Biochemist: The target is the C-terminal domain of a bifunctional deaminase-reductase protein from actinomycetes, and the binder is a 72-residue minibinder.

Target sequence: MIVSAAMSIDGFLDDVSPERLMLSNAADFDRVDAVRASVDAIAVGAGTVRADDPRLLVRSAERREERLAGGRPATPLRAVISPSGRLEPGARLFNRDADDAAGPVVVYTSTEGARTFPLGPDADEFGPATWPEGSAHPEVVAVGENAVAPLAVLEDLARRGIGRVLVEGGGIVHTAFMSADLVDEVHLVVAPFLLGSAGGPRFVHAAAFPQSPDRPLKLVEARAIGEVALLVYRRD

Starting binder: MSSAGGKVPLSVAAAYLDNLINLFEKGYRKYMAELKENPGDEELRREFEEFVERFIRRVEEFVRMLEKQAKQ

A model of the two together, with the target as the first chain:
Amino acid sequence: MIVSAAMSIDGFLDDVSPERLMLSNAADFDRVDAVRASVDAIAVGAGTVRADDPRLLVRSAERREERLAGGRPATPLRAVISPSGRLEPGARLFNRDADDAAGPVVVYTSTEGARTFPLGPDADEFGPATWPEGSAHPEVVAVGENAVAPLAVLEDLARRGIGRVLVEGGGIVHTAFMSADLVDEVHLVVAPFLLGSAGGPRFVHAAAFPQSPDRPLKLVEARAIGEVALLVYRRD
Amino acid sequence: MSSAGGKVPLSVAAAYLDNLINLFEKGYRKYMAELKENPGDEELRREFEEFVERFIRRVEEFVRMLEKQAKQ
């Protein structure tokens, strides 16, 4: 599994302001696109879907064509990790008409999240329950009674023939997979500013990590991409 | 293989701009709703102006990147 994130110098994935645009640049988008093209699935947390509204597509027409020529879908399977099952049906991830090359979407959730999808357990019964006709309804998979077990997600992906997984945020999902010792490689992009976001999303949150000073990751790449710094770490 | 030292492909540059526009649109809709509910809030208005200026700077950076690539 690869974890890929952009953060501020002070370790925030975003600030408390909803108008934070992007932490990285177009050249880094291209690097991330190459990583997306190299994997079988792209996974994100529900918080990232709400914050960034990502499509999770391979962006390069050339990389899509190379995948198709190799007998693979133009874009990997797209996974959303959502313990509550609460997601916006209007999210671009679900847009059926936006891109014919889009991979399938799977939502990994709890038993309760599956039952209340996409409204979530705290939704009012008077809320809209109708899935928009212009959006593709995802496959919904319950992988825990009250939570989403990281290993159970990977086991389900493996049953689908998925060997390589990229995680593109957020901090809760990073924490879950890192603390479970399921991450082989970390791609970290550091933007040239501080956010100072009290209580804002971090690269990871407080947990016991196997990637400790006694068992550190190995630095395998460090370089500038315009004004951002790329760091690549691997499990030793 | 990533072309980290080379040109950003046009399809990737277009996707980058599309993502920037989408995030601006979301922020814009949020500010318009909040300003409608709080029409006299000068702090909120200033925050909106800073948001628009931030978007303009990102677009200018994007254009400069494209111009630089056209000279390579």

What is the site like?

Structural biologist: It spans short helices and loops, with a hydrophobic patch at the target's L21, M22 and F29, acids such as D30 and D52, and the arginines R55, R59 and R92. The binder meets it with two helices, mostly the first. All the structures and outcomes here are computed, and none is measured.

Biochemist: The first candidate is Y16H. What does that tyrosine touch?

Structural biologist: It lies in the first helix, against the target's M22, N25, A26 and F29. Histidine is predicted to weaken binding, and the candidate has no reliable placement on the target. A smaller, more polar ring probably covers this patch poorly.

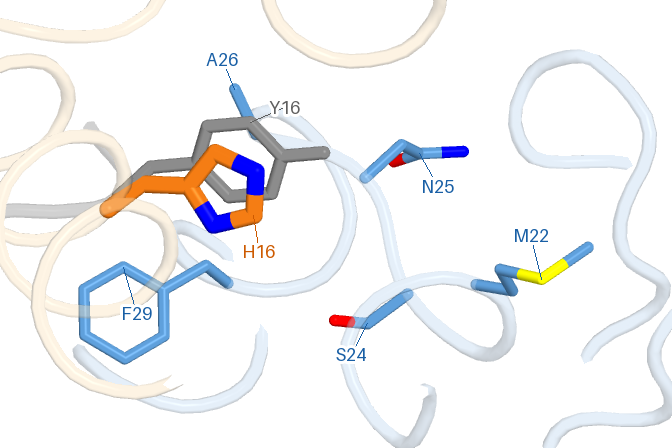
Y16H near the target's M22, N25, A26 and F29, with the old side chain gray, the new one orange and target residues blue. The close-ups each come from a single predicted structure, whose polar contacts are dashed; the text goes by what most predictions agree on, which may be fewer bonds.

Biochemist: What about S11D, early in the same helix?

Structural biologist: The serine hydrogen-bonds to the backbone of the target's A61. Aspartate gives a predicted gain and becomes the current lead. It keeps that bond and adds contact with the target's S60, although the binder's S3 and P9 loosen from D30 and its D18 loses a salt bridge to R55. A short carboxylate may be a better acceptor for this backbone.

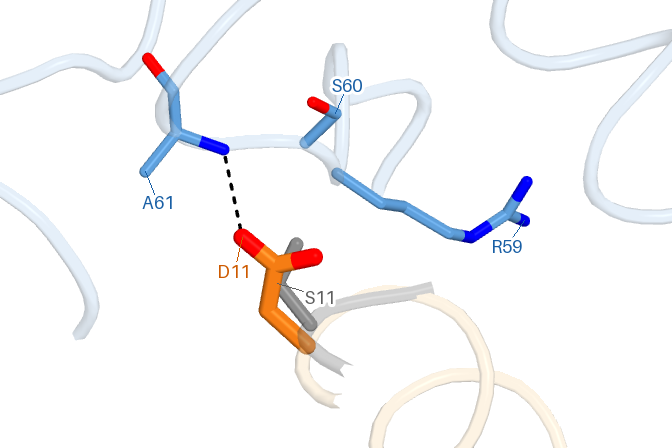
S11D with the target's R59, S60 and A61.

Biochemist: One turn along comes A15G.

Structural biologist: The alanine rests on the target's R59. Removing its methyl group is predicted to strengthen binding, so A15G joins S11D in the current lead. Glycine only grazes the target's F29 and R59, but the binder's D18 regains its salt bridge to R55 and forms one with R59. Glycine usually destabilizes a helix, yet here it may make room for R59 to reach the aspartate.

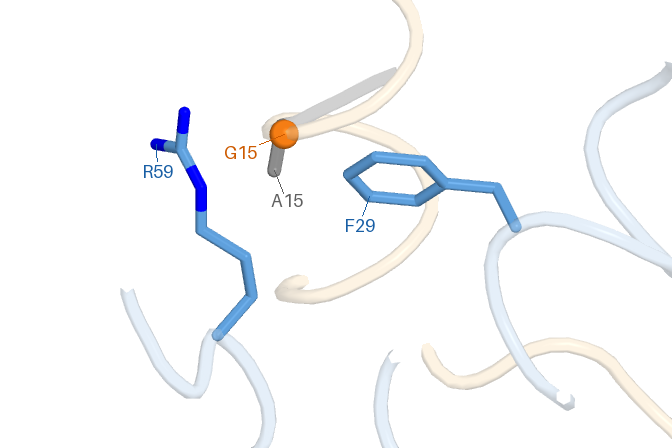
A15G with the target's F29 and R59.

Biochemist: How does S2I/Y16D/N19M/F55L fare?

Structural biologist: Y16 covers the hydrophobic patch, and N19 in the same helix brushes the target's M22, F29, R59 and R92. S2 in the N-terminal loop and F55 in the second helix make no lasting contact. The result is a large predicted loss, with no dependable binding geometry. Burying a charge in place of Y16 is a plausible cause, but the mutations cannot be separated.

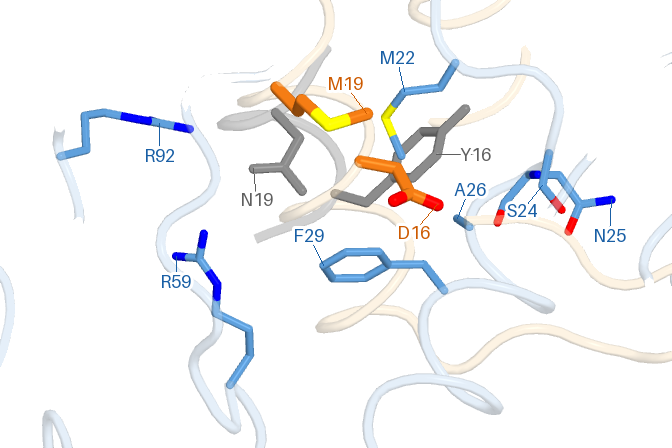
Y16D and N19M, laid onto the earlier design's pose, with the target's M22, F29, R59 and R92.

Biochemist: And D18Q/Y31R/R54H/F55M?

Structural biologist: D18 pairs with the target's R55, R59 and R92. Y31 skims the target's E19, R54 in the second helix skims E19 and L21, and F55 stays clear. This set is predicted to weaken binding greatly. R31 forms a salt bridge to E19, but Q18, H54 and M55 hold no contact, and the binder's N22 lets go of D52 and R92. I suspect the missing charge among the arginines, though D18Q is not isolated.

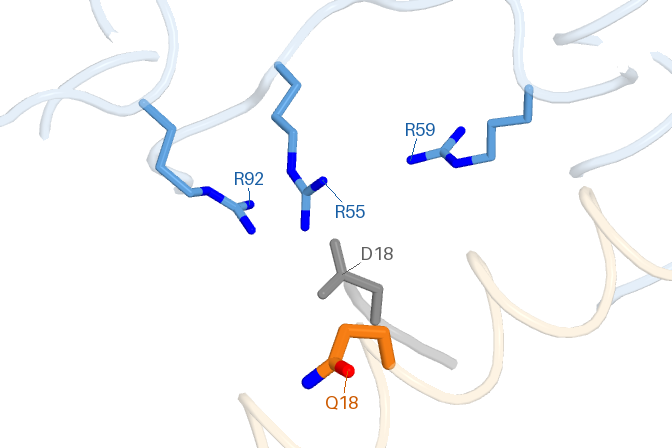
D18Q with the target's R55, R59 and R92.

Biochemist: What happens with L23W?

Structural biologist: This first-helix leucine sits against the target's M22 and D52. Tryptophan brings a predicted loss. It keeps M22, leans on the target's R20 and hydrogen-bonds to its backbone, but leaves D52. The indole may be too bulky to sit where leucine does.

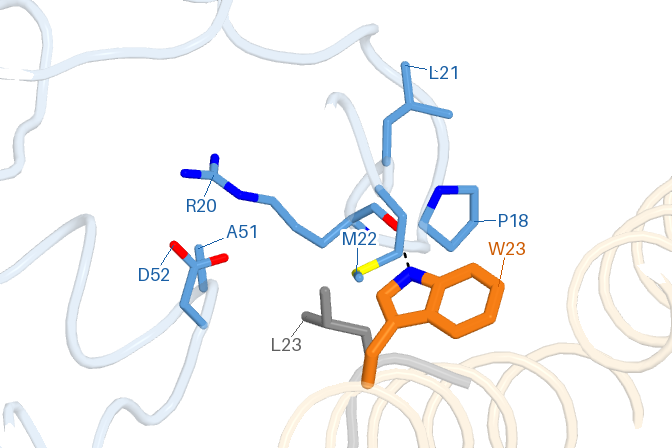
L23W with the target's R20, L21, M22 and D52.

Biochemist: Now take S2Q/D11M/N19G/R54L.

Structural biologist: D11 holds the target's S60 and A61, N19 brushes the area around M22 and R92, R54 skims E19 and L21, and S2 is free. Together they are predicted to weaken binding. L54 settles onto the target's L21 and M22, but M11 merely grazes R59, Q2 and G19 engage nothing, and the binder's Y16 and L23 both lose M22. The lost bond to A61 or another glycine in the helix could be responsible.

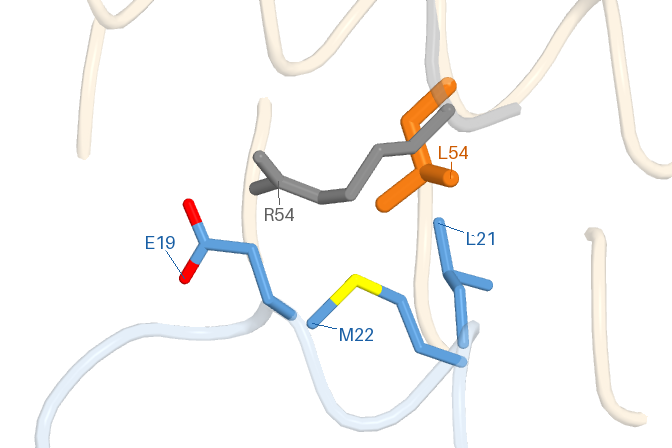
R54L with the target's E19, L21 and M22.

Biochemist: What about S2K alone?

Structural biologist: The serine has no regular partner, and lysine leaves predicted binding essentially unchanged, so the current lead stands. It comes only fleetingly near the target's R223, as might be expected of a loose terminus.

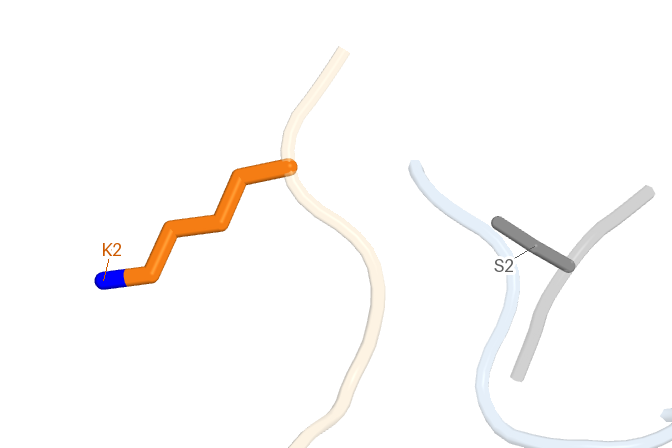
S2K, with the old binder laid onto the new pose and no target residue close enough to draw.

Biochemist: How about D11W?

Structural biologist: The aspartate lies against the target's S60 and bonds to the backbone of A61. Tryptophan causes a large predicted loss, and the binder's position becomes uncertain. The indole cannot accept that hydrogen bond and probably crowds a spot that suits short polar side chains.

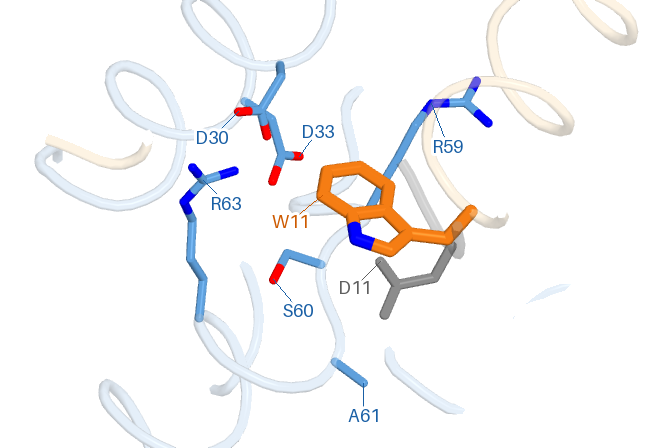
D11W with the target's D30, R59, S60, A61 and R63.

Biochemist: The next candidate is N19Q/N22T/K26L/R58K.

Structural biologist: In the first helix, N19 lightly meets the target's M22, F29, R59 and R92, N22 bonds to the backbone of D52 and rests on R92, and K26 bonds to the backbone of R50. In the second, R58 bonds to the backbone of M22 and S24. The combination is a predicted gain, and all four mutations enter the current lead.

Q19 lies on the target's M22 and hydrogen-bonds to R92 and the D52 backbone. T22 also bonds to R92, L26 rests against D52, and K58 keeps the arginine's backbone bonds. Glutamine's extra reach may help tie the hydrophobic patch to its polar rim, but no single mutation can take the credit.

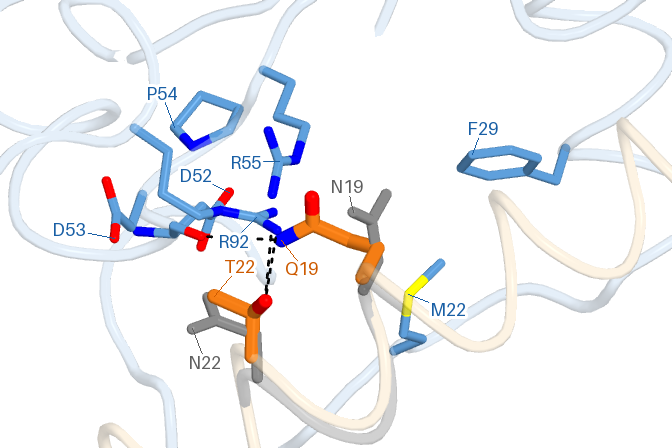
N19Q and N22T with the target's M22, F29, D52 and R92.

Biochemist: What does L23Y do?

Structural biologist: The leucine now touches the target's L21, M22 and D52. Tyrosine is predicted to weaken binding. It keeps those neighbours, adds R20 and hydrogen-bonds to D52, but elsewhere the binder's Q19 loses its bond to R92, Y31 leaves E19 and F51 leaves L21. As with tryptophan, a large ring seems to buy local contacts at the expense of the overall fit.

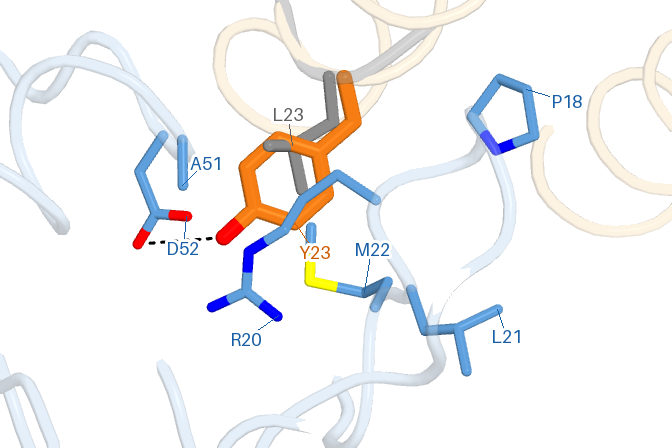
L23Y with the target's R20, L21, M22 and D52.

Biochemist: And K36R, far along the first helix?

Structural biologist: That lysine is out of contact with the target. The prediction shows no real change, and the mutation is not kept. Arginine preserves the charge and finds no partner either.

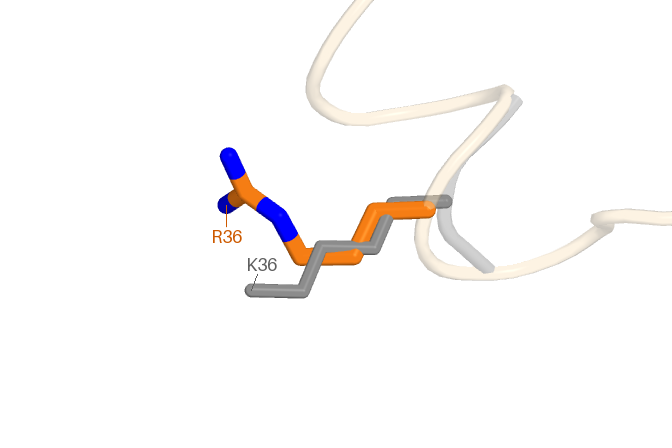
K36R, with no target residue close enough to draw.

Biochemist: What about L23I?

Structural biologist: Again the starting point is leucine against the target's L21, M22 and D52. Predicted binding is about level, so leucine stays. Isoleucine trades L21 for R20, while the binder's K58 gains contact with M22 and F51 loses L21. Matching leucine's size probably explains why it is tolerated where the aromatics are not.

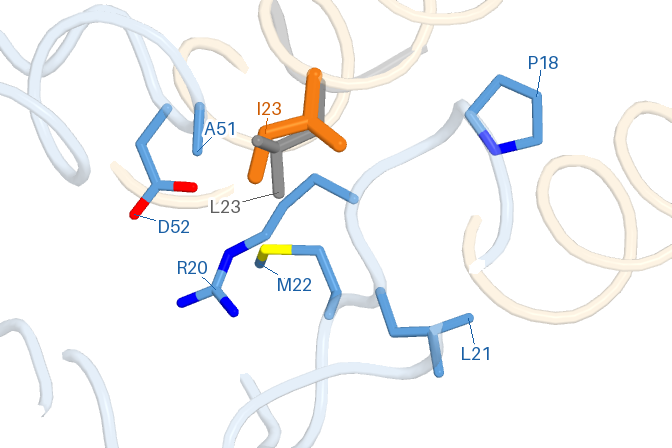
L23I with the target's R20, L21, M22 and D52.

Biochemist: And the same swap a turn later, L26I?

Structural biologist: L26 rests on the target's D52. This mutation is neutral in the predictions, and the current lead is unchanged. Isoleucine makes the same contact, while the binder's R54 and K58 gain contact with E19 and M22 and its M65 leaves A26. Either aliphatic shape seems to serve.

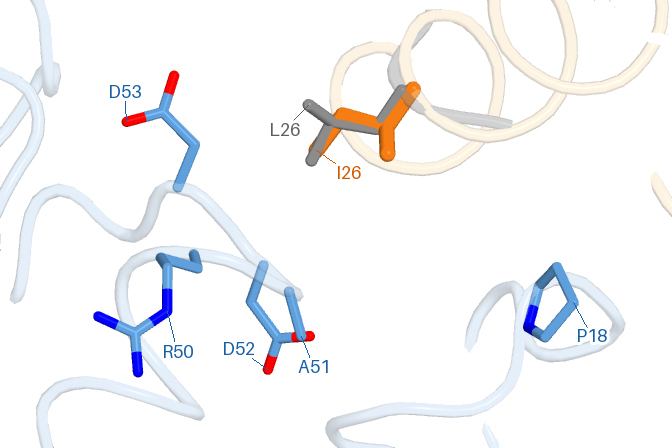
L26I with the target's R50, A51, D52 and D53.

Biochemist: What of P9H, in the loop before the first helix?

Structural biologist: The proline only brushes the target's D30. Histidine yields a predicted loss, even though it hydrogen-bonds to the target's D30 and E62 and lies against S60. The binder's M65 loses A26, but the contacts don't really explain the result. Proline's rigidity may matter for the entry into the helix.

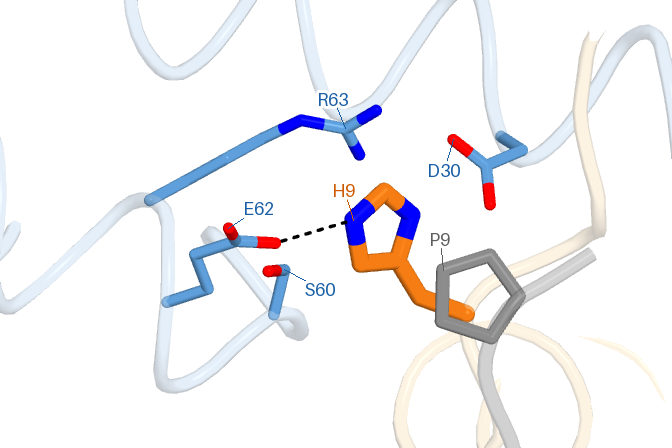
P9H with the target's D30, S60, E62 and R63.

Biochemist: How does V12P come out?

Structural biologist: The valine nestles among the target's F29, D30, R59 and S60. Proline is predicted to weaken binding sharply, and no trustworthy complex emerges. It lacks a backbone NH and has a different shape, so it probably disturbs both the helix and the snug packing.

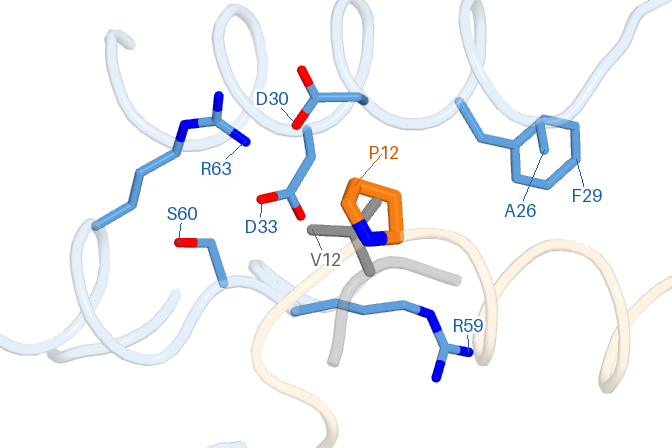
V12P with the target's F29, D30, R59 and S60.

Biochemist: What about Y16L?

Structural biologist: The tyrosine still spans the target's M22, N25, A26 and F29. With leucine there is a predicted loss. It keeps M22, A26 and F29 but misses N25, and the binder's V8, L23 and Y31 lose A27, L21 and E19, respectively. Taken with histidine, this suggests that neither hydrophobicity nor a ring is enough without tyrosine's reach.

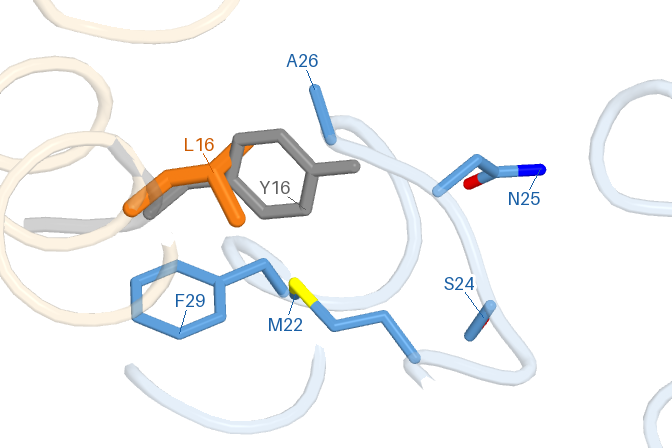
Y16L with the target's M22, N25, A26 and F29.

Biochemist: And D11Y/Y16W/D18N/L20F?

Structural biologist: All are in the first helix. D11 holds the target's S60 and A61, Y16 covers the patch, D18 pairs with the arginines, and L20 touches L21. The predicted loss is large, and the binder has no convincing placement. Bigger rings may crowd the interface while asparagine removes a charge, but the blame cannot be divided.

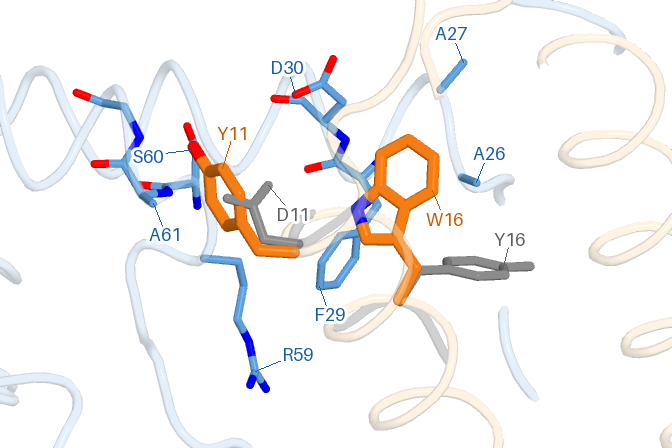
Y16W and D11Y, laid onto the earlier design's pose, with the target's A26, F29, S60 and A61.

Biochemist: Which design is best overall?

Structural biologist: The one carrying S11D/A15G/N19Q/N22T/K26L/R58K. It shows a large predicted gain over the start, and its interface is modelled with confidence.

Final binder: MSSAGGKVPLDVAAGYLDQLITLFELGYRKYMAELKENPGDEELRREFEEFVERFIRKVEEFVRMLEKQAKQ

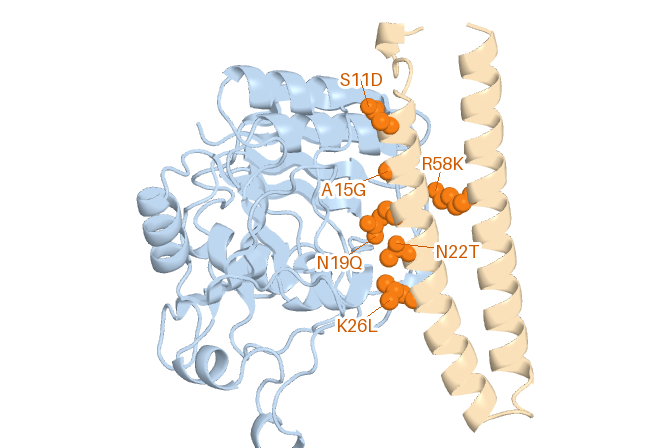
The whole final complex, with the target pale blue, the binder pale orange and the side chains that differ from the start as orange spheres.

Biochemist: So what does this target want from a binder?

Structural biologist: The predictions favor a first helix that lays V12 and Y16 across the patch around the target's F29, with L20 on L21 and a medium aliphatic residue, leucine or isoleucine, at 23 and 26. They favor aspartate at 11 for the target's A61 backbone and glycine at 15, apparently so that D18 can engage R55, R59 and R92. Q19 and T22 supply hydrogen bonds to R92, though their support comes only from a combined change. From the second helix, the binder's F51 and M65 add hydrophobic contact, and K58 bonds to the backbone of the target's M22 and S24.

They disfavor bulky side chains at 11, aromatics at 23, proline at 12, histidine at 9 and every replacement tried for Y16, and they hint that position 18 should stay charged. Positions 2 and 36 seem to offer little. New hydrogen bonds at 9 and 23 accompany predicted losses, so an added contact is best judged by how the whole interface responds.